Scientist: The target is cellular retinoic acid binding protein 2, from Neognathae.

Target sequence: MPNFSGNWKMKSSENFEELLKALGVNVMLRKIAVAAAAKPAVEIRQDGESFYIRTSTPVRTTEIRFRVGEEFEEQTVDGRPCKSLARWESEKKMVCEQRLLRGDGPKTGWAREMSSDGELILTMTADDVVCTRVYIRE

Starting antibody Fv: VH: EVQLVESGGGLIQPGGSLRLSCAASGFTDDISLMSWVRQAPGKGLEWVSVILLDGETYYADSVKGRFTISRDNSKNTLYLQMSSLRAEDTAVYYCARIEFLPEYYWGQGTMVTVSS VL: DIQMTQSPFTLSASVGDRVTITCRASQSDDKDLNWYQQKPGKAPKLLIYATSYLYSGVPSRFSGSESGTDFTLTISSLQPEDFATYYCQQDDDYHFTFGQGTKVEIK

Co-folded model of the target and the binder:
């Protein structure tokens, strides 16, 4: 089974601004977030089914801690509090469903998958919009 | 609890200057913008200026060159320096903050009257 | 450059009525539109963001929709606290464009 632990740097990003638009993020804030997200630093520590994931940009740092199969609280990409539940879709792919704690908004979720080349593929969704980010180990 | 409180309005003659302040409390340093929006008596809302978290600023054409938006992070205070004031600048001036999280915060406004 | 044409300018209604307010964009590649409520002497309050999403804490009788260049705010059953002025708002190249407003008055 692949282990996601490591320090990861982003190789490519597709549709991030489109994702932010689907989330209702103001156009001015979308532009600054795209620039700020150009070089995110990602640290993952995995111990069996337990995960710690830290994502850092110049303007924002997020941390989540969870076990696969157990609900946890996090924020959507645009920062709304939600309940999340991660599960294995395959040996190499973890998918996460999100449910907002308050208010209304697009349906969100994410997936993290290890490619055959050892790259980390992050998929983030808002309704029918899909953002794909690919990371390589440092 | 987040809060925005405007001050510095008053009566001023055409050609004069005023500095508006907006005291902010309870906000984090997430991706956001701070803005001034004005409303002339009996009229609708009109955007004036915006400052982004990274310090970039933008202005409505009607105030460009006359107004300057700025921020003092040590005091959590937004400013609008207004100069060369005209009668058409008469309005209630609101301070607003839009966060990356789609939350919108507004102050209660401060009145600026430009009259001879 | 987006121009927002809001209608009606004034609307008289009774408690319990279904109220519909329309905002028409003259041109837009971006259909994200917000709705605000403003009571006399008070700051505006956000009701709907991104055309149809209900802002946190806003009653579910408020809804937003879009058809072509027409954007609609609907109040399904008007309550006494809903008598106010409503504004649509849309972003355009670092500008915030507001509609002229619709005053909802007691009949």
């Amino acid at each position: 089974m692949p282990n996601f632990s490591g320090n990861w740097k982003m190789k490519s990003s597709e549709n991030f601004e489109e994702l932010l638009k689907a989330l209702g993020v103001n156009v001015m804030l979308r532009k600054i977030a795209v620039a700020a997200a150009a070089k995110p630093a990602v640290e993952i520590r995995q111990d069996g089914e337990s995960f710690y994931i830290r994502t850092s940009t110049p303007v924002r740092t997020t941390e989540i801690r969870f076990r696969v199969g157990e609900e946890f609280e996090e924020q959507t990409v645009d920062g709304r509090p939600c309940k999340s539940l991660a599960r294995w879709e395959s040996e190499k792919k973890m998918v996460c469903e999100q449910r907002l704690l308050r208010g209304d908004g697009p349906k969100t979720g994410w997936a993290r998958e290890m490619s055959s080349d050892g790259e980390l593929i992050l998929t983030m969704t808002a309704d029918d919009v899909v953002c794909t980010r690919v990371y390589i180990r440092e | 609890e987040v809060q925005l409180v405007e001050s510095g309005g008053g009566l001023i003659q055409p050609g004069g200057s005023l500095r508006l302040s907006c005291a902010a409390s309870g906000f984090t340093d997430d991706i956001s913008l701070m803005s001034w929006v004005r409303q002339a008596p009996g009229k609708g809302l009109e955007w004036v200026s915006v400052i982004l978290l990274d310090g970039e600023t933008y202005y409505a054409d009607s105030v460009k060159g006359r107004f300057t938006i700025s921020r003092d992070n040590s005091k959590n205070t937004l400013y609008l320096q207004m100069s060369s004031l005209r009668a058409e600048d008469t309005a209630v001036y609101y301070c607003a903050r839009i966060e990356f999280l789609p939350e919108y915060y507004w102050g209660q406004g401060t009145m600026v009257t430009v009259s001879s | 450059d987006i121009q927002m044409t809001q209608s009606p300018f004034t609307l008289s209604a009774s408690v319990g009525d279904r109220v519909t307010i329309t905002c028409r964009a003259s041109q837009s590649d971006d259909k994200d539109l917000n709705w605000y409520q403003q009571k006399p002497g008070k700051a505006p309050k956000l009701l709907i963001y991104a055309t149809s999403y209900l802002y946190s804490g806003v009653p579910s009788r408020f809804s937003g929709s879009e058809s072509g260049t027409d954007f609609t705010l609907t109040i399904s059953s008007l309550q006494p606290e809903d008598f106010a002025t409503y504004y649509c708002q849309q972003d355009d190249d670092y500008h915030f464009t507001f509609g002229q407003g619709t005053k909802v008055e007691i009949k």

Colleague: All structures and binding changes here are computed predictions, unconfirmed by measurement.

Scientist: With each chain numbered sequentially, H: and L: marking the heavy and light chains, and target residues unprefixed, what does H:F100V+L:D29S+L:S52D do?

Colleague: It is predicted to diminish binding. In CDR-H3, H:F100 rests against L20, V25, A33, R60 and D78, while L:D29 and L:S52 only graze the target. Valine may be too small, but the mutant cannot be placed reliably, so its contacts are unknown.

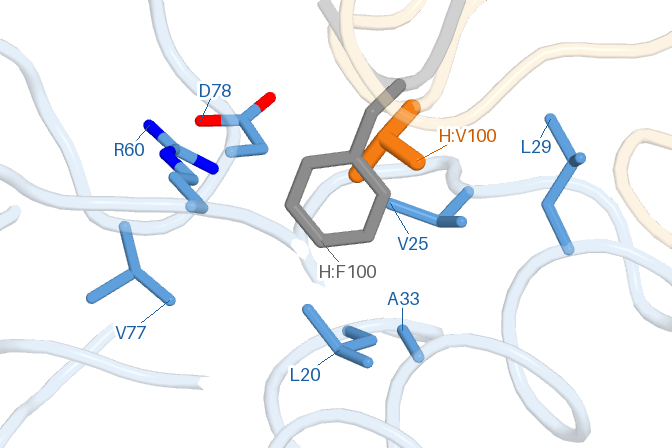
H:F100V near L20, V25 and A33, with the old side chain gray, the new one orange and target residues blue. These views use one predicted model apiece and draw its polar contacts as dashes; some don't hold up in repeat predictions, and the text doesn't count them.

Scientist: What about L:Y94N, in CDR-L3?

Colleague: This replacement is predicted to boost binding, and the mutant becomes the parent sequence. Tyrosine lies against M28, which asparagine hardly reaches. Elsewhere, L:Y53 gains contact with G24, but hydrogen bonds to D104 and D127 disappear. The contacts don't readily explain the gain.

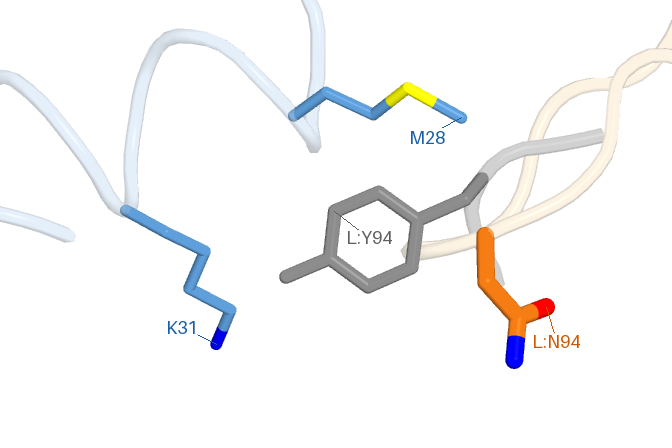
L:Y94N beside M28 and K31.

Scientist: And H:F100L+H:L101P, in CDR-H3?

Colleague: The pair is predicted to boost binding and is carried forward. Leucine keeps V25 and D78 while giving up L20 and A33, and proline keeps G79 but releases R80. Proline may stiffen the loop in a useful shape, though neither replacement can be credited alone.

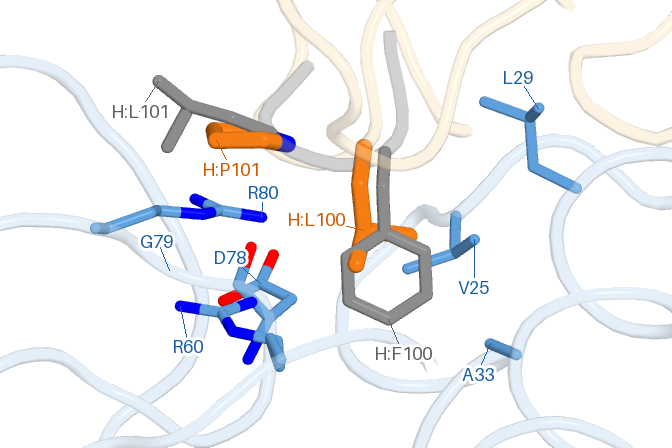
H:F100L+H:L101P with V25, D78, G79 and R80.

Scientist: What happens next door, with H:P102D?

Colleague: It is predicted to diminish binding sharply. Proline leans on R80, whereas aspartate only brushes N26 and L29, and H:L100 loses D78. The loop probably needs proline's constraint, or tolerates a negative charge poorly here.

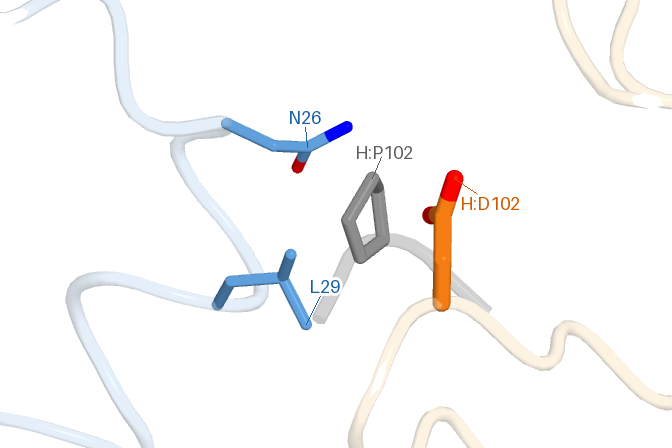
H:P102D near N26 and L29, with the old binder laid onto the new pose.

Scientist: How does H:L53R+L:Y49D fare?

Colleague: Predicted binding diminishes. The framework residue L:Y49 hydrogen-bonds to R80 and the D104 backbone, while the shorter aspartate makes no lasting contact. That loss is the likelier cause, since H:53 in CDR-H2 only skims I32 either way.

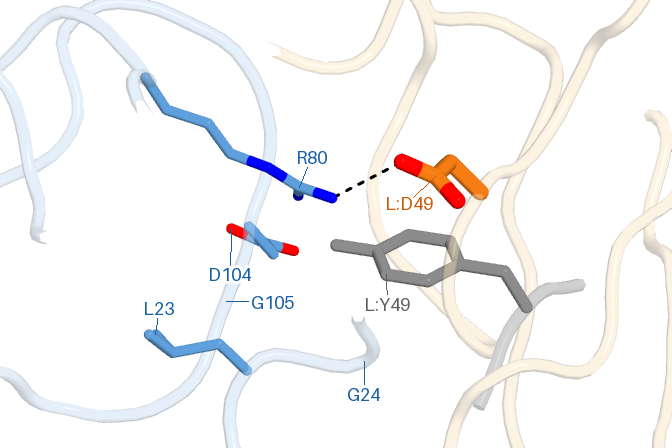
L:Y49D with G24, R80 and D104.

Scientist: And H:D54N+L:D93S+L:N94K?

Colleague: Binding is predicted to stay about level, so the parent sequence stands. In CDR-H2, H:N54 loosens the aspartate's contact with I32. Both CDR-L3 positions remain at the fringe of the helix carrying M28, which may explain why their charges can change.

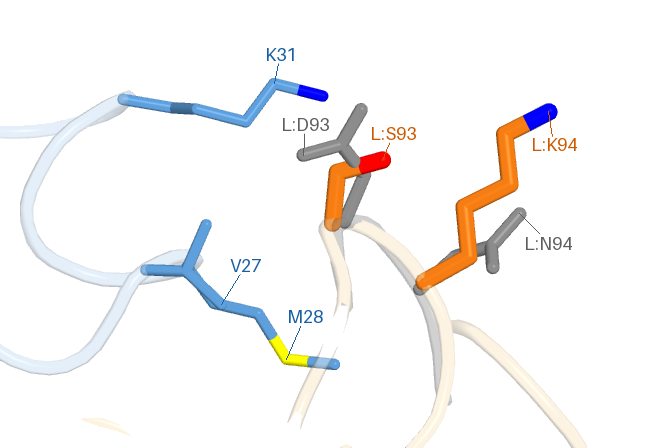
L:D93S+L:N94K beside V27, M28 and K31.

Scientist: What does H:D30L+L:Y53F do?

Colleague: It leaves predicted binding essentially unchanged. CDR-H1 loses the H:D30 salt bridge to R60. In CDR-L2, removing the tyrosine hydroxyl goes with losing hydrogen bonds to D127 and the A22 backbone, but phenylalanine settles against L23, G24 and P106. New contacts elsewhere, including H:I98 with L29, may compensate.

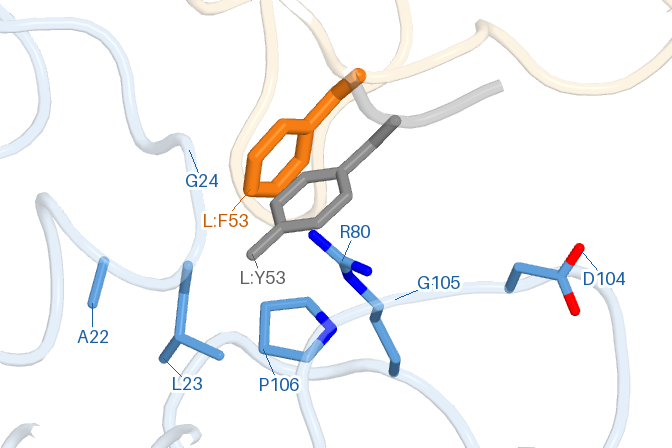
L:Y53F among A22, L23, G24 and P106.

Scientist: How about H:Y58P+L:D32F+L:D93L?

Colleague: This mutant is predicted to diminish binding greatly. In CDR-L1, L:F32 gains packing against K21, G24, V25 and N26, and L:L93 meets V27 and K31, so added contact is not enough. Removing acids near the target's basic residues may be costly. Alternatively, proline may distort CDR-H2, although H:58 has no stable target contact.

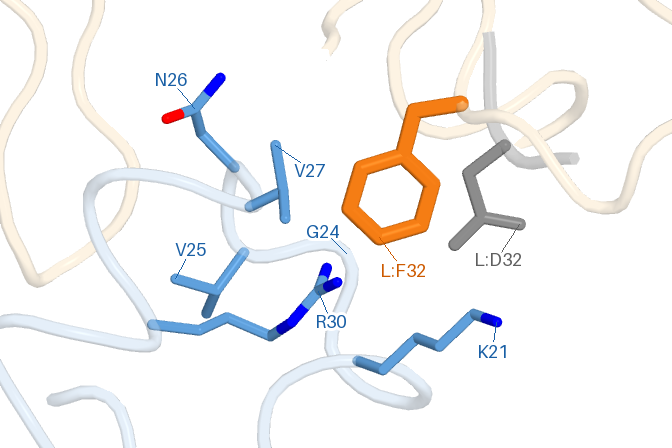
L:D32F near K21, G24, N26 and R30.

Scientist: What about L:Y53R alone?

Colleague: Little change in binding is predicted. Arginine preserves the A22 backbone hydrogen bond and the contact with P106, while letting go of D104, G105 and D127. Those lost contacts seem dispensable, or are offset by a new salt bridge between L:D30 and K21.

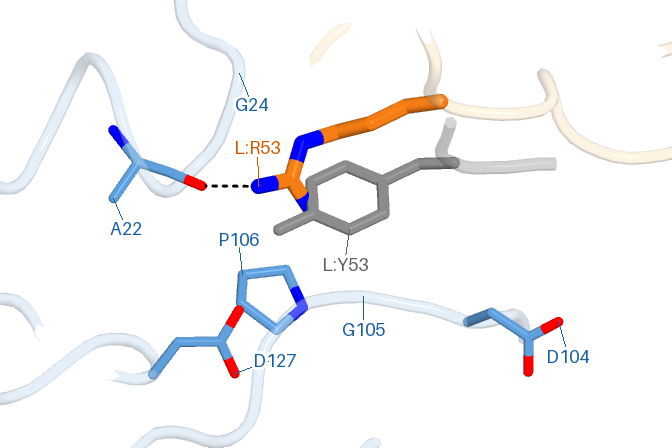
L:Y53R with A22, D104, P106 and D127.

Scientist: And H:L100Y, back in CDR-H3?

Colleague: Tyrosine is predicted to diminish binding. It retains V25 and D78, adds L20 and A33, and hydrogen-bonds to the V77 backbone, so the contacts alone don't explain the result. Accommodating a larger ring and its hydroxyl may cost more than they return.

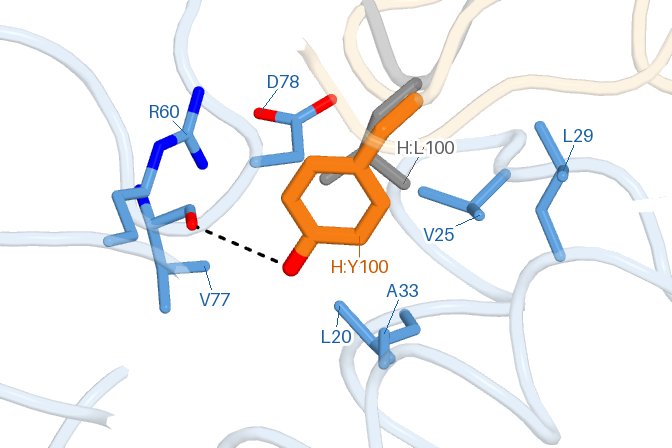
H:L100Y among L20, V25, A33 and V77.

Scientist: What comes of L:Y53L+L:D91Q+L:D93A?

Colleague: Predicted binding holds steady. Leucine keeps only P106 of the tyrosine's partners. In CDR-L3, glutamine hydrogen-bonds to N26 as aspartate does, suggesting that this bond needs no charge, and L:A93 stays peripheral.

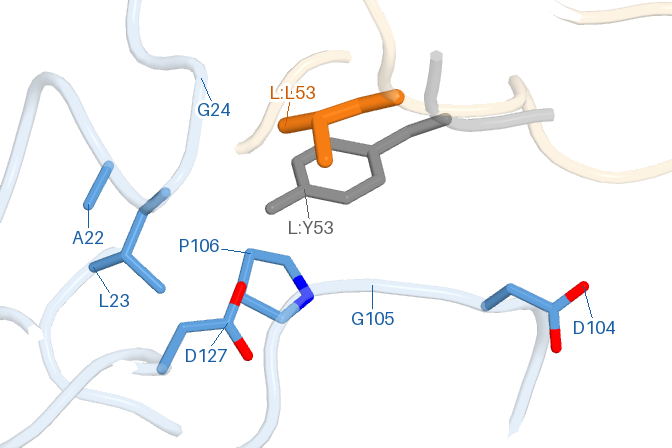
L:Y53L near A22, P106 and D127.

Scientist: And H:I31L+H:I98W+L:F96Y?

Colleague: Together they are predicted to diminish binding severely. In CDR-H1, H:I31 fits against the helix residues L29, I32 and A33, but leucine, branched differently, keeps only A33. H:W98 adds bulk to CDR-H3 while scarcely reaching L29. In CDR-L3, L:Y96 retains M28 and adds a hydrogen bond to N26. A poorer fit along the helix is plausible, with no single replacement isolated.

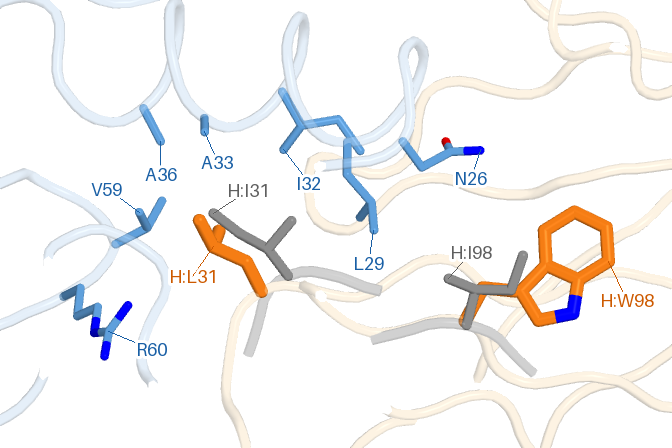
H:I31L+H:I98W beside L29, I32 and A33.

Scientist: What about H:S32Y+L:D32E+L:Y53M?

Colleague: The predicted effect on binding is roughly neutral. L:E32 forms a salt bridge with R30, which aspartate only approaches. Methionine shifts onto L23 and G24 without the tyrosine's hydrogen bonds, and H:Y32 in CDR-H1 remains marginal. Gains and losses may cancel.

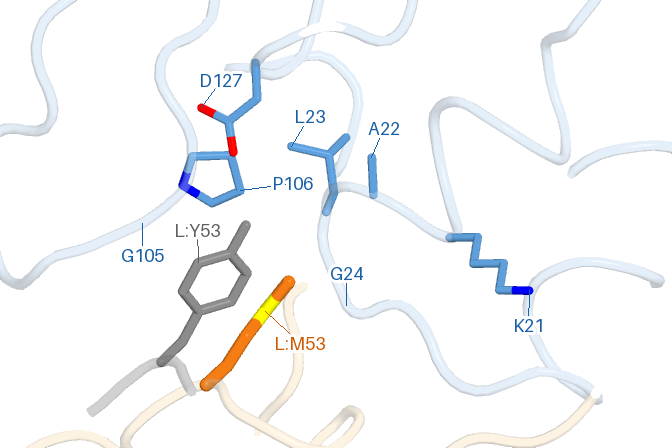
L:Y53M with A22, L23, G24 and P106.

Scientist: How does H:I31F+L:Y53D+L:D91Y do?

Colleague: It is predicted to diminish binding by a wide margin, and the pose changes. H:F31 sits on A35, A36, P58 and V59 instead of L29, I32 and A33. L:D53 has no persistent contact, and L:Y91 trades the N26 hydrogen bond for packing against V27 and M28. Any of them could drive the shift.

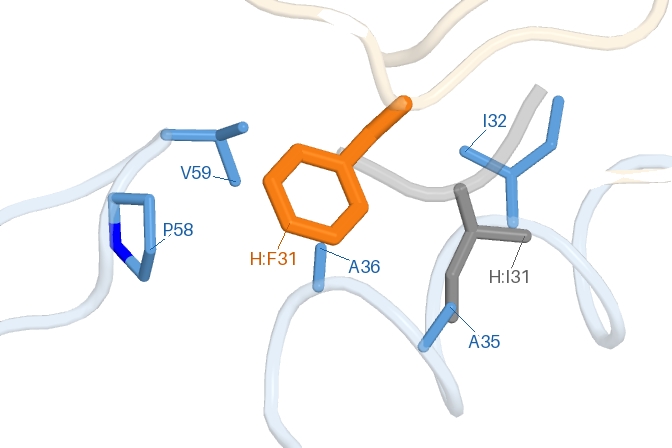
H:I31F near A35, A36, P58 and V59, with the old binder laid onto the new pose.

Scientist: And H:L52I+L:D32E+L:H95R?

Colleague: This combination is predicted to boost binding and becomes the parent sequence. Glutamate, one carbon longer than aspartate, turns glancing contacts into salt bridges with both K21 and R30. H:I52 in CDR-H2 keeps M28 and I32, while L:R95 in CDR-L3, like histidine, only grazes M28. The bridges are an attractive explanation, but L:D32E also appears in an earlier neutral mutant, so its partners may matter.

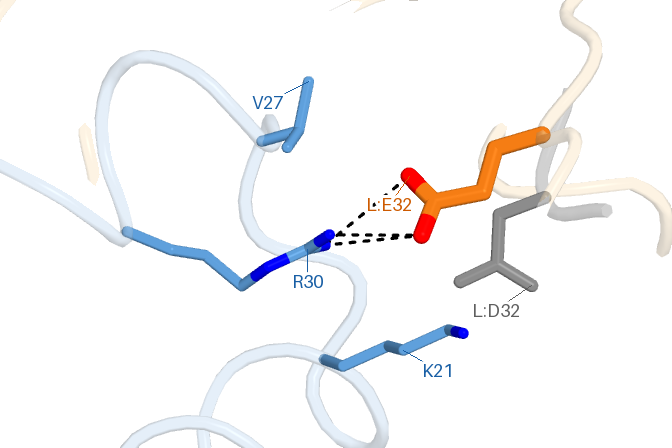
L:D32E with K21, V27 and R30.

Scientist: What does H:D30P+L:Y53R+L:D91T do from there?

Colleague: Binding is predicted to diminish steeply. Yet H:30 still just brushes V59, L:R53 keeps the A22 hydrogen bond and P106, and L:T91 gains a hydrogen bond to N26. The contacts offer no clear cause, though proline or the branched threonine could strain its loop.

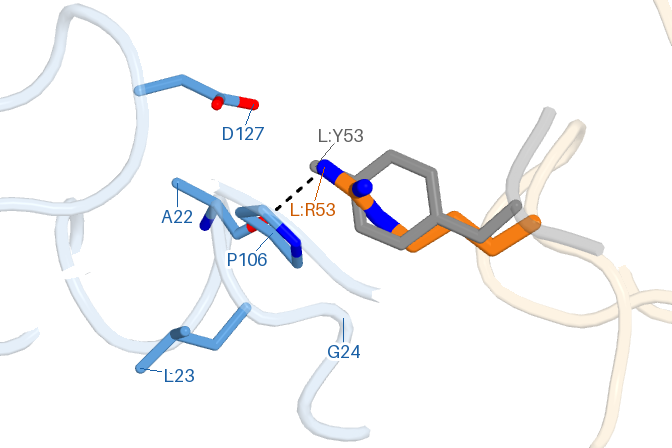
L:Y53R near A22, G24 and P106.

Scientist: And H:S32Y+L:Y53R?

Colleague: No appreciable change in binding is predicted, and the parent sequence stays. H:32 hardly meets L29 either way. Arginine loses packing against A22 and G24 but keeps the backbone hydrogen bond and P106. This suggests that the preceding mutant's drop involves H:D30P, L:D91T or both.

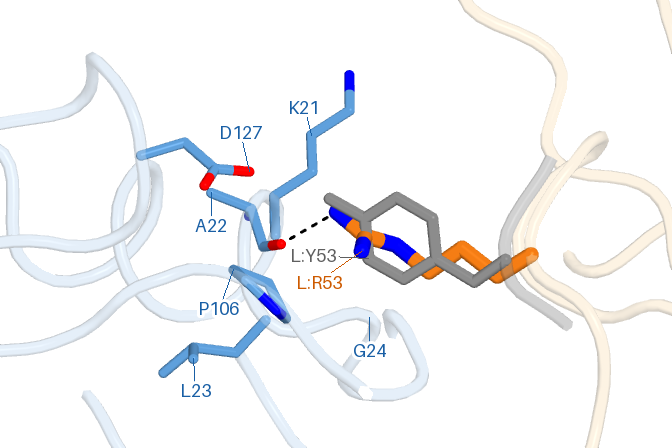
L:Y53R beside K21, A22, G24 and P106.

Scientist: Which design is best overall?

Colleague: The one carrying H:L52I+H:F100L+H:L101P+L:D32E+L:Y94N+L:H95R, a set predicted to boost binding greatly over the start, with a confidently modelled interface.

Its sequence: VH: EVQLVESGGGLIQPGGSLRLSCAASGFTDDISLMSWVRQAPGKGLEWVSVIILDGETYYADSVKGRFTISRDNSKNTLYLQMSSLRAEDTAVYYCARIELPPEYYWGQGTMVTVSS VL: DIQMTQSPFTLSASVGDRVTITCRASQSDDKELNWYQQKPGKAPKLLIYATSYLYSGVPSRFSGSESGTDFTLTISSLQPEDFATYYCQQDDDNRFTFGQGTKVEIK

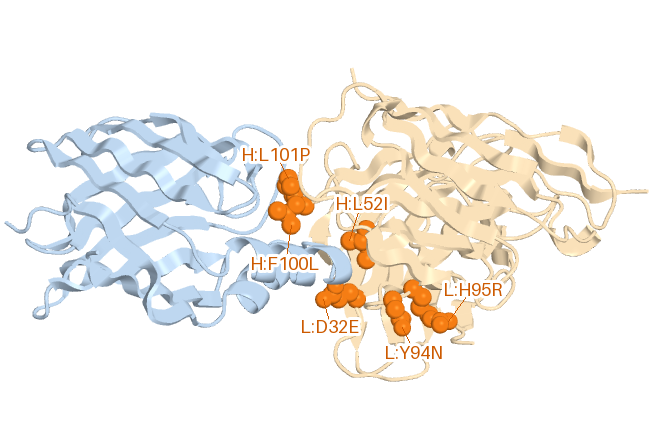
The final complex, with the target pale blue, the binder pale orange and side chains that differ from the start as orange spheres.

Scientist: So what does this target want from a binder?

Colleague: The predictions favor hydrophobic cover for the helix residues M28, L29 and I32, supplied by the aliphatic H:I31, H:L33, H:V50 and H:I52 and the aromatic L:F96. In CDR-H3, they favor a medium-sized leucine at H:100 against V25, followed by two prolines meeting D78, G79 and G24. Acidic L:D30 and L:E32 complement K21 and R30, and tyrosine suits L:49 beside G24. L:53 is more permissive, accepting aromatic, long aliphatic or arginine side chains.

The clearest things to avoid are tyrosine at H:100 and aspartate at H:102, each predicted to diminish binding on its own. Evidence from combined replacements also cautions against reshaping H:I31, putting aspartate at L:49 or L:53, and swapping the L:32 acid for an aromatic ring. Overall, the predictions appear to favor matched shape and charge over added bulk.